Biochemist: Which surface of the target does this minibinder cover?

Structural biologist: The target is an ArnR1-like winged helix-turn-helix domain-containing protein from Listeria. The binder, 93 residues long, lies across its helices, reaches over neighbouring loops and pairs with one of its strands. All structures and outcomes here are computed rather than measured, with each swap's effect inferred from the predicted interface.

Biochemist: The target sequence is: MREDGKICALDLMRYLKNHGSFVLNISLPNELKIYSHKQVNEILETLFHYHLLFKIYGKRGLEKYSLTNRGKYVMNKIDSRI

The starting binder is: SKLKKELKKLRFELGDRLIKKPSSLGDFEDEIKEFIGEFYLENGGENYPDYDEEEVKKYMGDEEDYKVEEEPFKLDEEDKKILKKMKKIKKLL

Co-folded model of the target and the binder:
Amino acid sequence: MREDGKICALDLMRYLKNHGSFVLNISLPNELKIYSHKQVNEILETLFHYHLLFKIYGKRGLEKYSLTNRGKYVMNKIDSRI
Amino acid sequence: SKLKKELKKLRFELGDRLIKKPSSLGDFEDEIKEFIGEFYLENGGENYPDYDEEEVKKYMGDEEDYKVEEEPFKLDEEDKKILKKMKKIKKLL
């Protein structure tokens, strides 16, 4: 579970860096299809509490997530190590 | 060097104070703590809101009635002391 959580978190942050935002309540994009909605939601909430994401609430009740500048910074540092 | 090691320690300490929830990511959480400390060193302190409003407008298109939520966070006095030490060490390097 922990190794899967790290990989999921990295895939989510890379997705957000490349695509801007994410909506949980629809079909997962191809990059994230290997994860369950439950796992993706748990990791999103974790990253939110780590101050790496923010939430946007629209009229349709859909939650969108996007990287904070802290999240962008962290992802860029991780990518520069690879 | 001794100063570089102390700076790395302080980056982790600041990040650790800012992330208060129990770890669910193991080693990755420790990396995040260090990079968050580094973020505040490089960006000079409190940054609210920590997002680009023009990007948010892009994501929402023509929807005008939306709200943005960030995890609440503020540097307390001890956090600011740590950041001050970090800035002092960085100047010496």

Each step alters the baseline, meaning the best binder so far. Would Gly26Ser with Phe39Leu leave binding unaffected?

Structural biologist: No, predicted binding drops. Binder Phe39, in helix 2, rests against target Asn69, Arg70 and Tyr73. Leucine gives up Asn69, and binder Tyr40 lets go of Arg70. The lost ring may be responsible, though loop residue Ser26, which grazes target Arg2, arrives with it.

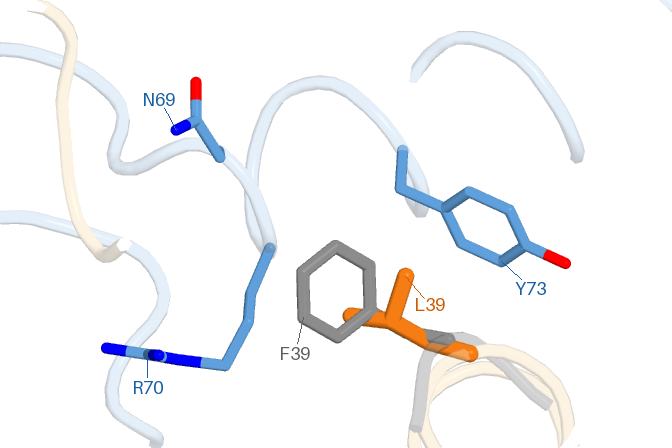
Phe39Leu beside target Asn69, Arg70 and Tyr73, with the old side chain gray, the new one orange and target residues blue. Each close-up shows one of several predicted models, with close polar atoms joined by dashes; the description keeps to bonds found in a majority of the models.

Biochemist: Do Glu31Asp and Glu38Trp compromise binding?

Structural biologist: No, the prediction matches the baseline, and ties aren't carried forward. In helix 2, Trp38 keeps the hydrogen bond to target Tyr73 but trades a salt bridge with Lys77 for packing. Binder Asp31 gains a salt bridge to target Arg81, which may compensate.

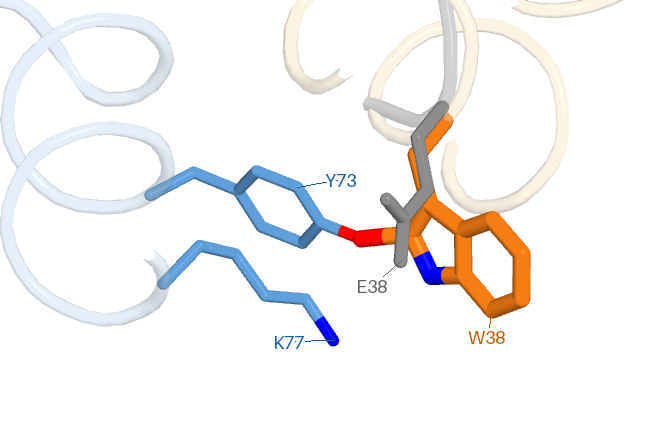
Glu38Trp with target Tyr73 and Lys77.

Biochemist: Would I regret ordering Glu29Lys with Tyr51Trp?

Structural biologist: Probably; predicted binding is far worse. Originally, binder Glu29 hydrogen-bonds to target Tyr50, and binder Tyr51 leans on target Phe54. The variant can't be placed reliably, so contacts can't tell us whether the charge reversal or the larger ring is to blame.

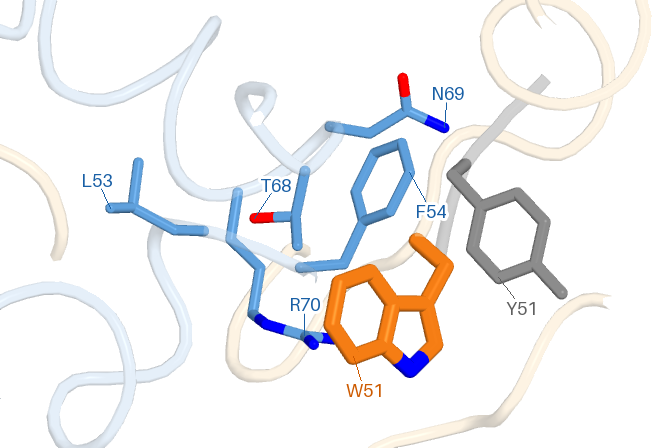
Tyr51Trp laid onto the earlier design's pose, near target Phe54, Thr68 and Asn69.

Biochemist: Stronger or weaker with Met60Ala and Glu70Asp?

Structural biologist: Neither; about equal in the prediction. Shortening Met60 in helix 3 leaves only glancing contact with target Ile56 and Lys64, and binder Asp70 loses the salt bridge to target Arg70. Neither interaction seems essential.

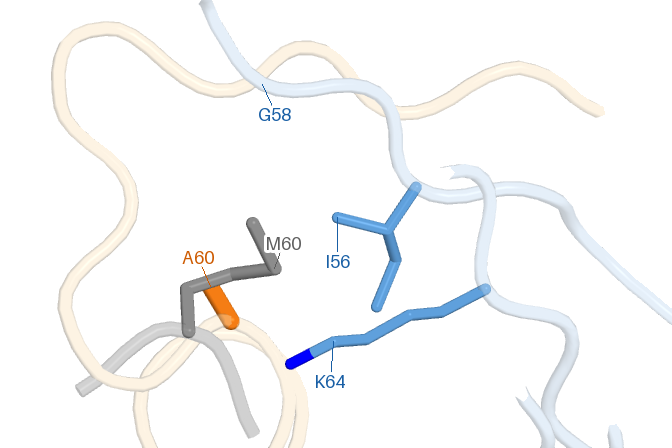
Met60Ala with target Ile56, Gly58 and Lys64.

Biochemist: Do Phe35Leu, Ile36Val and Glu71Phe together improve on the baseline?

Structural biologist: Yes, predicted binding improves, and all three are kept. In helix 2, Leu35 still meets target Val74, Lys77 and Ile78, while Val36 eases off target Leu52. In a binder loop, Phe71 loses glutamate's hydrogen bond to target His49 but still lies against Phe48, His49 and His51. A ring may suit that aromatic patch, though no swap is isolated.

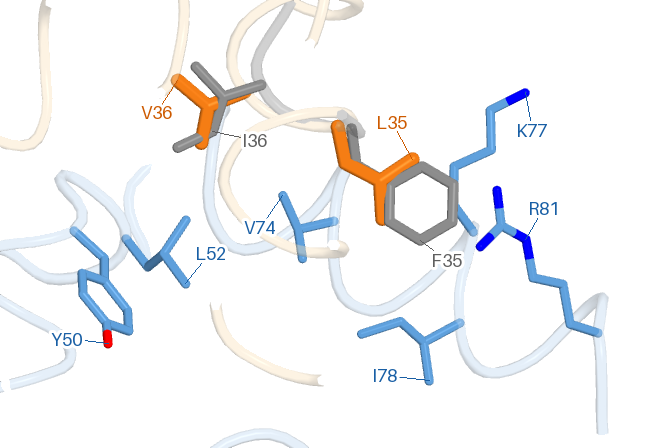
Phe35Leu and Ile36Val with target Tyr50, Leu52, Val74, Lys77 and Ile78.

Biochemist: Is Tyr66His with Glu69Ala a downgrade?

Structural biologist: Yes, a predicted downgrade. On the binder's strand, Ala69 keeps the backbone pairing with target Lys55 but loses glutamate's contact with Phe48 and hydrogen bond to Tyr57. Binder His66 still touches target Ile56, so I suspect alanine's shorter reach.

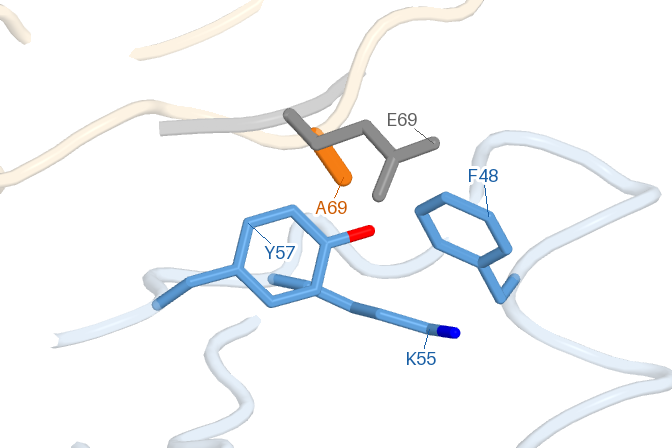
Glu69Ala with target Phe48, Lys55 and Tyr57.

Biochemist: Is binding unaffected by Phe28Trp with Glu31Gln?

Structural biologist: No, it's expected to drop. In this baseline, binder Glu31 forms a salt bridge with target Arg81, which neutral glutamine can't. Trp28, also in helix 2, adds target Ala9 and Met13, yet binder Leu25 leaves target Gly5. Either lost charge or added bulk could be the cost.

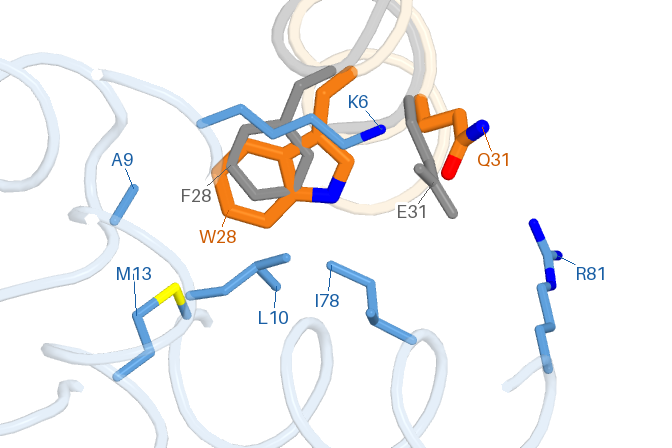
Phe28Trp and Glu31Gln with target Lys6, Ala9, Leu10, Met13, Ile78 and Arg81.

Biochemist: Does combining Phe39Tyr, Glu69His and Phe71His compromise binding?

Structural biologist: No, modelled binding matches the baseline. Binder Tyr39 keeps phenylalanine's partners. His69 loses the hydrogen bond to target Tyr57 but still covers it and Phe48. Binder His71 stays on its aromatic patch, adding hydrogen bonds to target His49 and His51. Preserved packing may explain the tie.

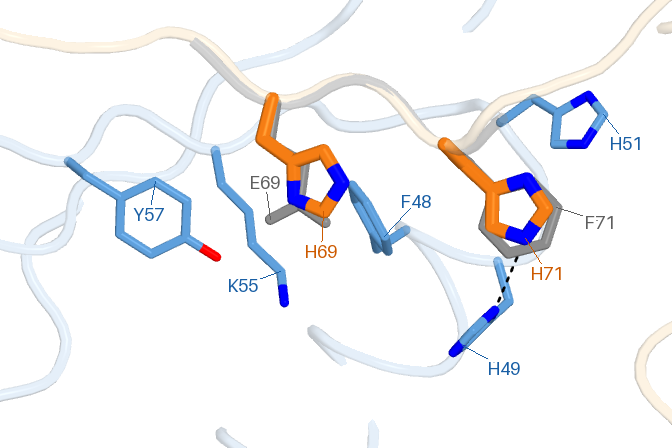
Glu69His and Phe71His with target Phe48, His49, His51, Lys55 and Tyr57.

Biochemist: Are Phe28Glu and Tyr40Gln swaps I'd regret?

Structural biologist: Not really; predicted binding is unchanged. Binder Glu28 keeps target Lys6 but gives up Leu10 and Ile78. Binder Gln40 still hydrogen-bonds to target Arg70 without lying against it. The contacts don't explain why losing that packing costs so little.

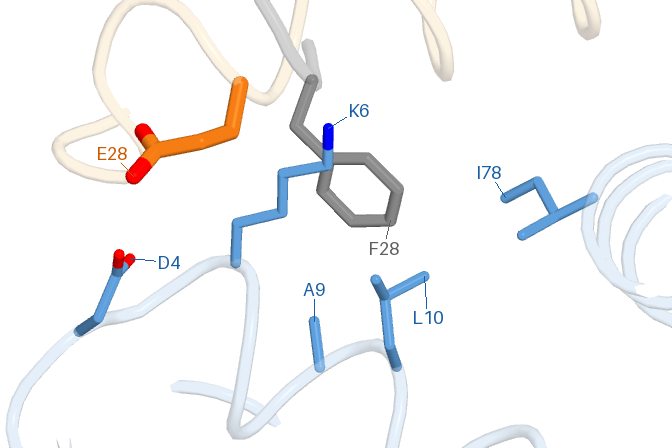
Phe28Glu with target Lys6, Ala9, Leu10 and Ile78.

Biochemist: Pick a word for Ile19Gln with Lys67Trp: stronger or weaker?

Structural biologist: Weaker, as modelled. Loop residue Gln19 adds a hydrogen bond to target Tyr50, and strand residue Trp67 adds contact with target Tyr57. Elsewhere, though, binder Leu18 loses its backbone hydrogen bond to target His51, and binder Leu25 leaves target Gly5. The local gains may disturb the wider fit.

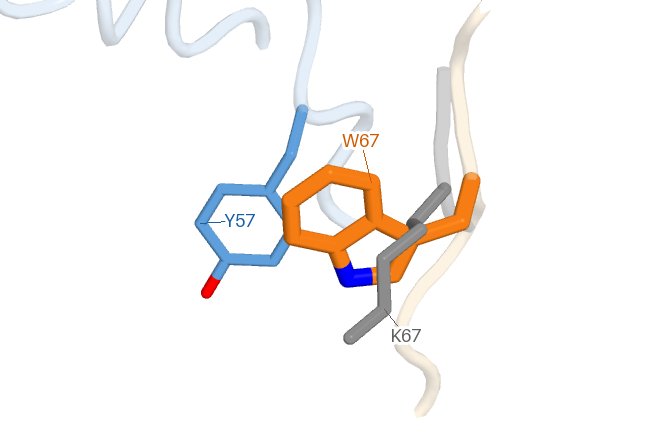
Lys67Trp with target Tyr57.

Biochemist: Does Tyr59Glu with Lys67Leu improve binding?

Structural biologist: No, the prediction is on a par. Tyr59, in helix 3, contacts target Gly20, Ser21 and Ser66. Glutamate instead hydrogen-bonds to Ser21 and forms a salt bridge with target Lys64, perhaps an even trade. Binder Leu67 preserves the backbone pairing with target Tyr57.

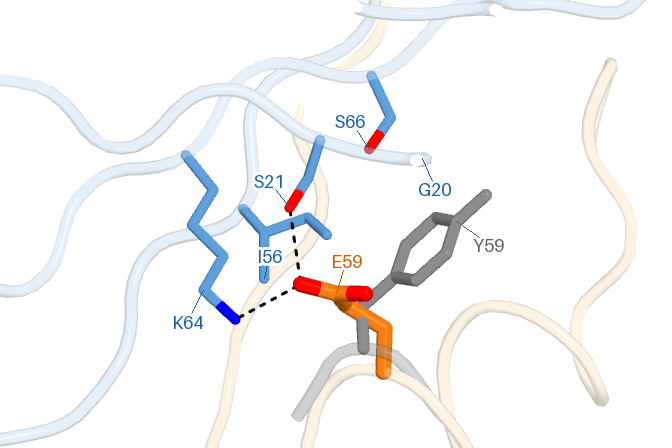
Tyr59Glu with target Gly20, Ser21, Lys64 and Ser66.

Biochemist: Should Tyr59Leu with Lys67Ile count as a downgrade?

Structural biologist: No, it's predicted to be a lateral move. Binder Leu59 still covers target Gly20 and Ser21, without tyrosine's hydrogen bond to Gly20. Binder Ile67 still pairs with target Tyr57 through the backbone, which may be why its side chain has some latitude.

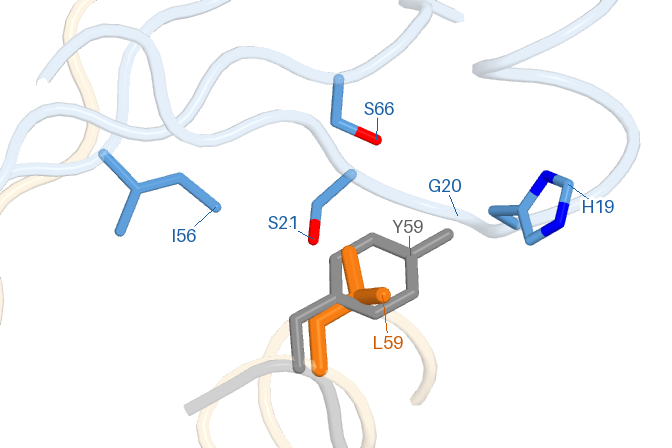
Tyr59Leu with target His19, Gly20, Ser21 and Ser66.

Biochemist: Would Val68Ser and Phe73Tyr leave binding as it is?

Structural biologist: No, computed binding falls. Strand residue Val68 sits against target Phe54, and small, polar serine loses that hydrophobic contact. Binder Tyr73 leaves target His51 and only brushes Arg70. Either loss could matter.

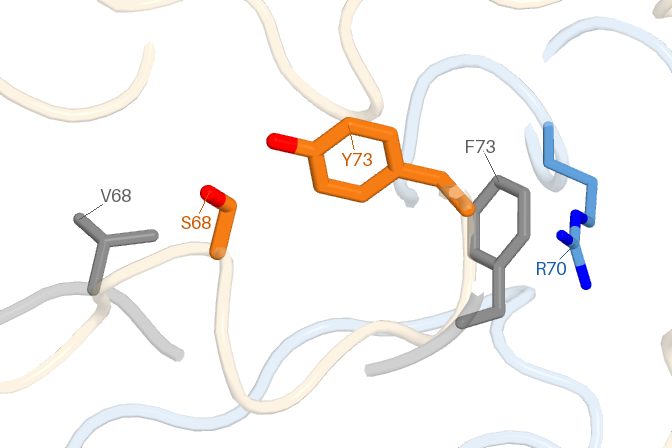
Phe73Tyr and Val68Ser with target Arg70, the old binder laid onto the new pose.

Biochemist: Do Glu70Val and Phe73Val compromise binding?

Structural biologist: No, they're a predicted improvement, and both join the baseline. In this binder loop, Val73 keeps the contact with target His51, while Val70 drops the salt bridge to target Arg70 and just skims Phe48, Phe54 and Arg70. Compact nonpolar residues may fit better here, but the contacts don't clearly explain the gain.

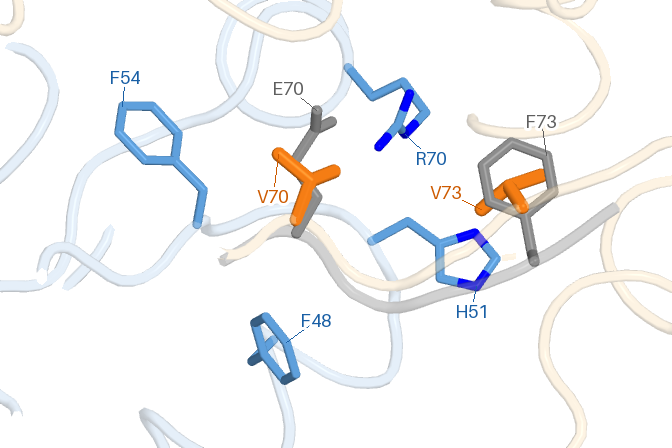
Glu70Val and Phe73Val with target Phe48, His51, Phe54 and Arg70.

Biochemist: Would I regret ordering Glu38Tyr, Phe39Met and Val73Gln?

Structural biologist: Probably; expected binding gets worse. Binder Tyr38 loses the salt bridge to target Lys77 and the hydrogen bond to target Tyr73, and Met39 no longer reaches target Asn69. Binder Gln73 gains a hydrogen bond to target Arg70, but binder Asp50 loses its salt bridge there. As with leucine earlier, removing the ring at 39 may contribute.

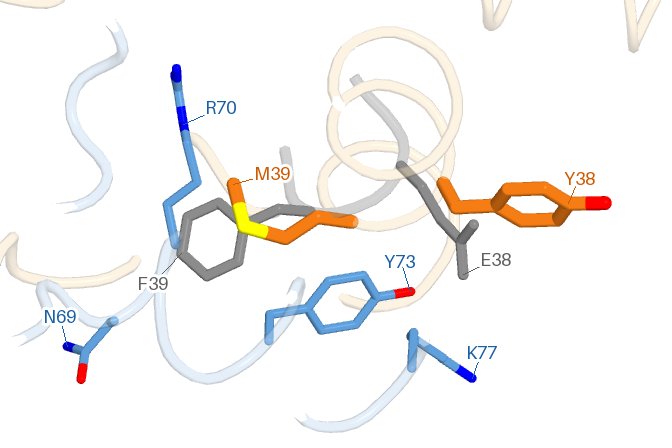
Phe39Met and Glu38Tyr with target Asn69, Arg70, Tyr73 and Lys77.

Biochemist: And Lys21Tyr with Tyr59Leu: stronger or weaker?

Structural biologist: Stronger in the prediction, so both are kept. Loop residue Lys21 touches only target His49, whereas tyrosine spreads across Thr46, His49 and Tyr50. Binder Leu59 makes the same contacts as when it tied alongside Lys67Ile, so the new ring at 21 is the likelier cause, though it isn't tried alone.

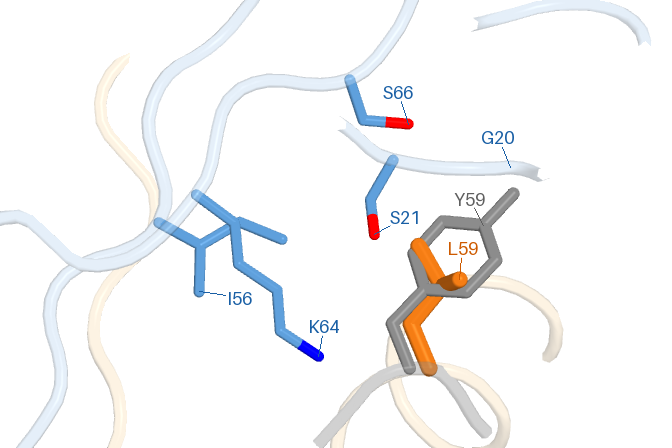
Tyr59Leu with target Gly20, Ser21, Lys64 and Ser66.

Biochemist: Does Asn43Ile with Glu77Lys bind better than the baseline?

Structural biologist: No, predicted binding is level. Loop residue Ile43 settles against target Tyr73, which asparagine only grazes, with no evident benefit. Binder position 77, in helix 4, makes no lasting contact with either charge.

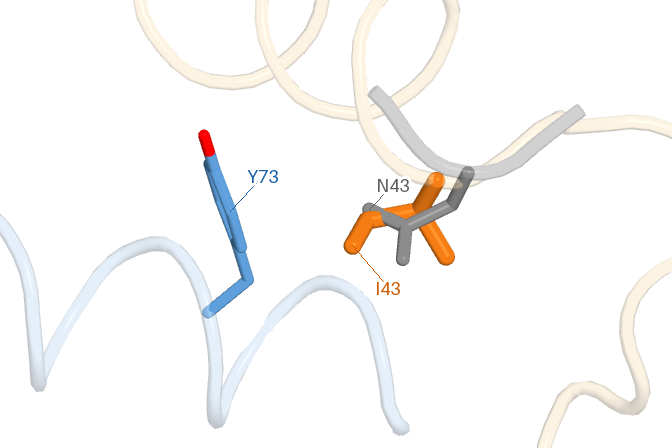
Asn43Ile with target Tyr73.

Biochemist: Which design comes out best overall?

Structural biologist: The one carrying Lys21Tyr, Phe35Leu, Ile36Val, Tyr59Leu, Glu70Val, Glu71Phe and Phe73Val. Its predicted binding is far better than the starting binder's, and its interface is modelled with confidence.

Its sequence is: SKLKKELKKLRFELGDRLIKYPSSLGDFEDEIKELVGEFYLENGGENYPDYDEEEVKKLMGDEEDYKVEVFPVKLDEEDKKILKKMKKIKKLL

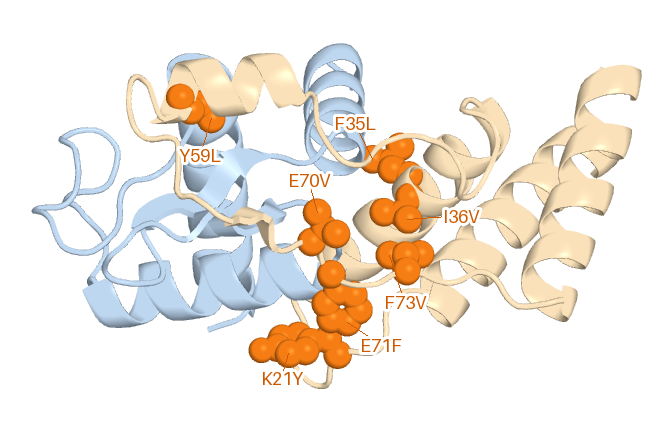
The whole final complex, with the target pale blue, the binder pale orange and side chains that differ from the start as orange spheres.

Biochemist: So what does this target want from a binder?

Structural biologist: The swaps come in groups, so preferences at single positions are inferences. The predictions favor covering the target's aromatic stretch from Phe48 to His51, with rings at binder positions 21 and 71 and compact valines at 70 and 73. In helix 2, they favor a hydrophobic residue such as leucine at 35, a ring at 39, and acidic residues at 31 and 38 facing target Arg81 and Lys77, though the charge at 38 can be traded.

Along the strand, they favor backbone pairing through binder 67 and 69, a nonpolar residue at 68 against target Phe54, and a side chain at 69 long enough to reach target Phe48. Binder positions 59 and 60 are more forgiving.

The changes to avoid are those found in designs with weaker predicted binding: removing the ring at 39, serine at 68, alanine at 69, tryptophan at 28 or 67, and especially Glu29Lys together with Tyr51Trp. An added contact appears to be worth little when the surrounding fit is lost.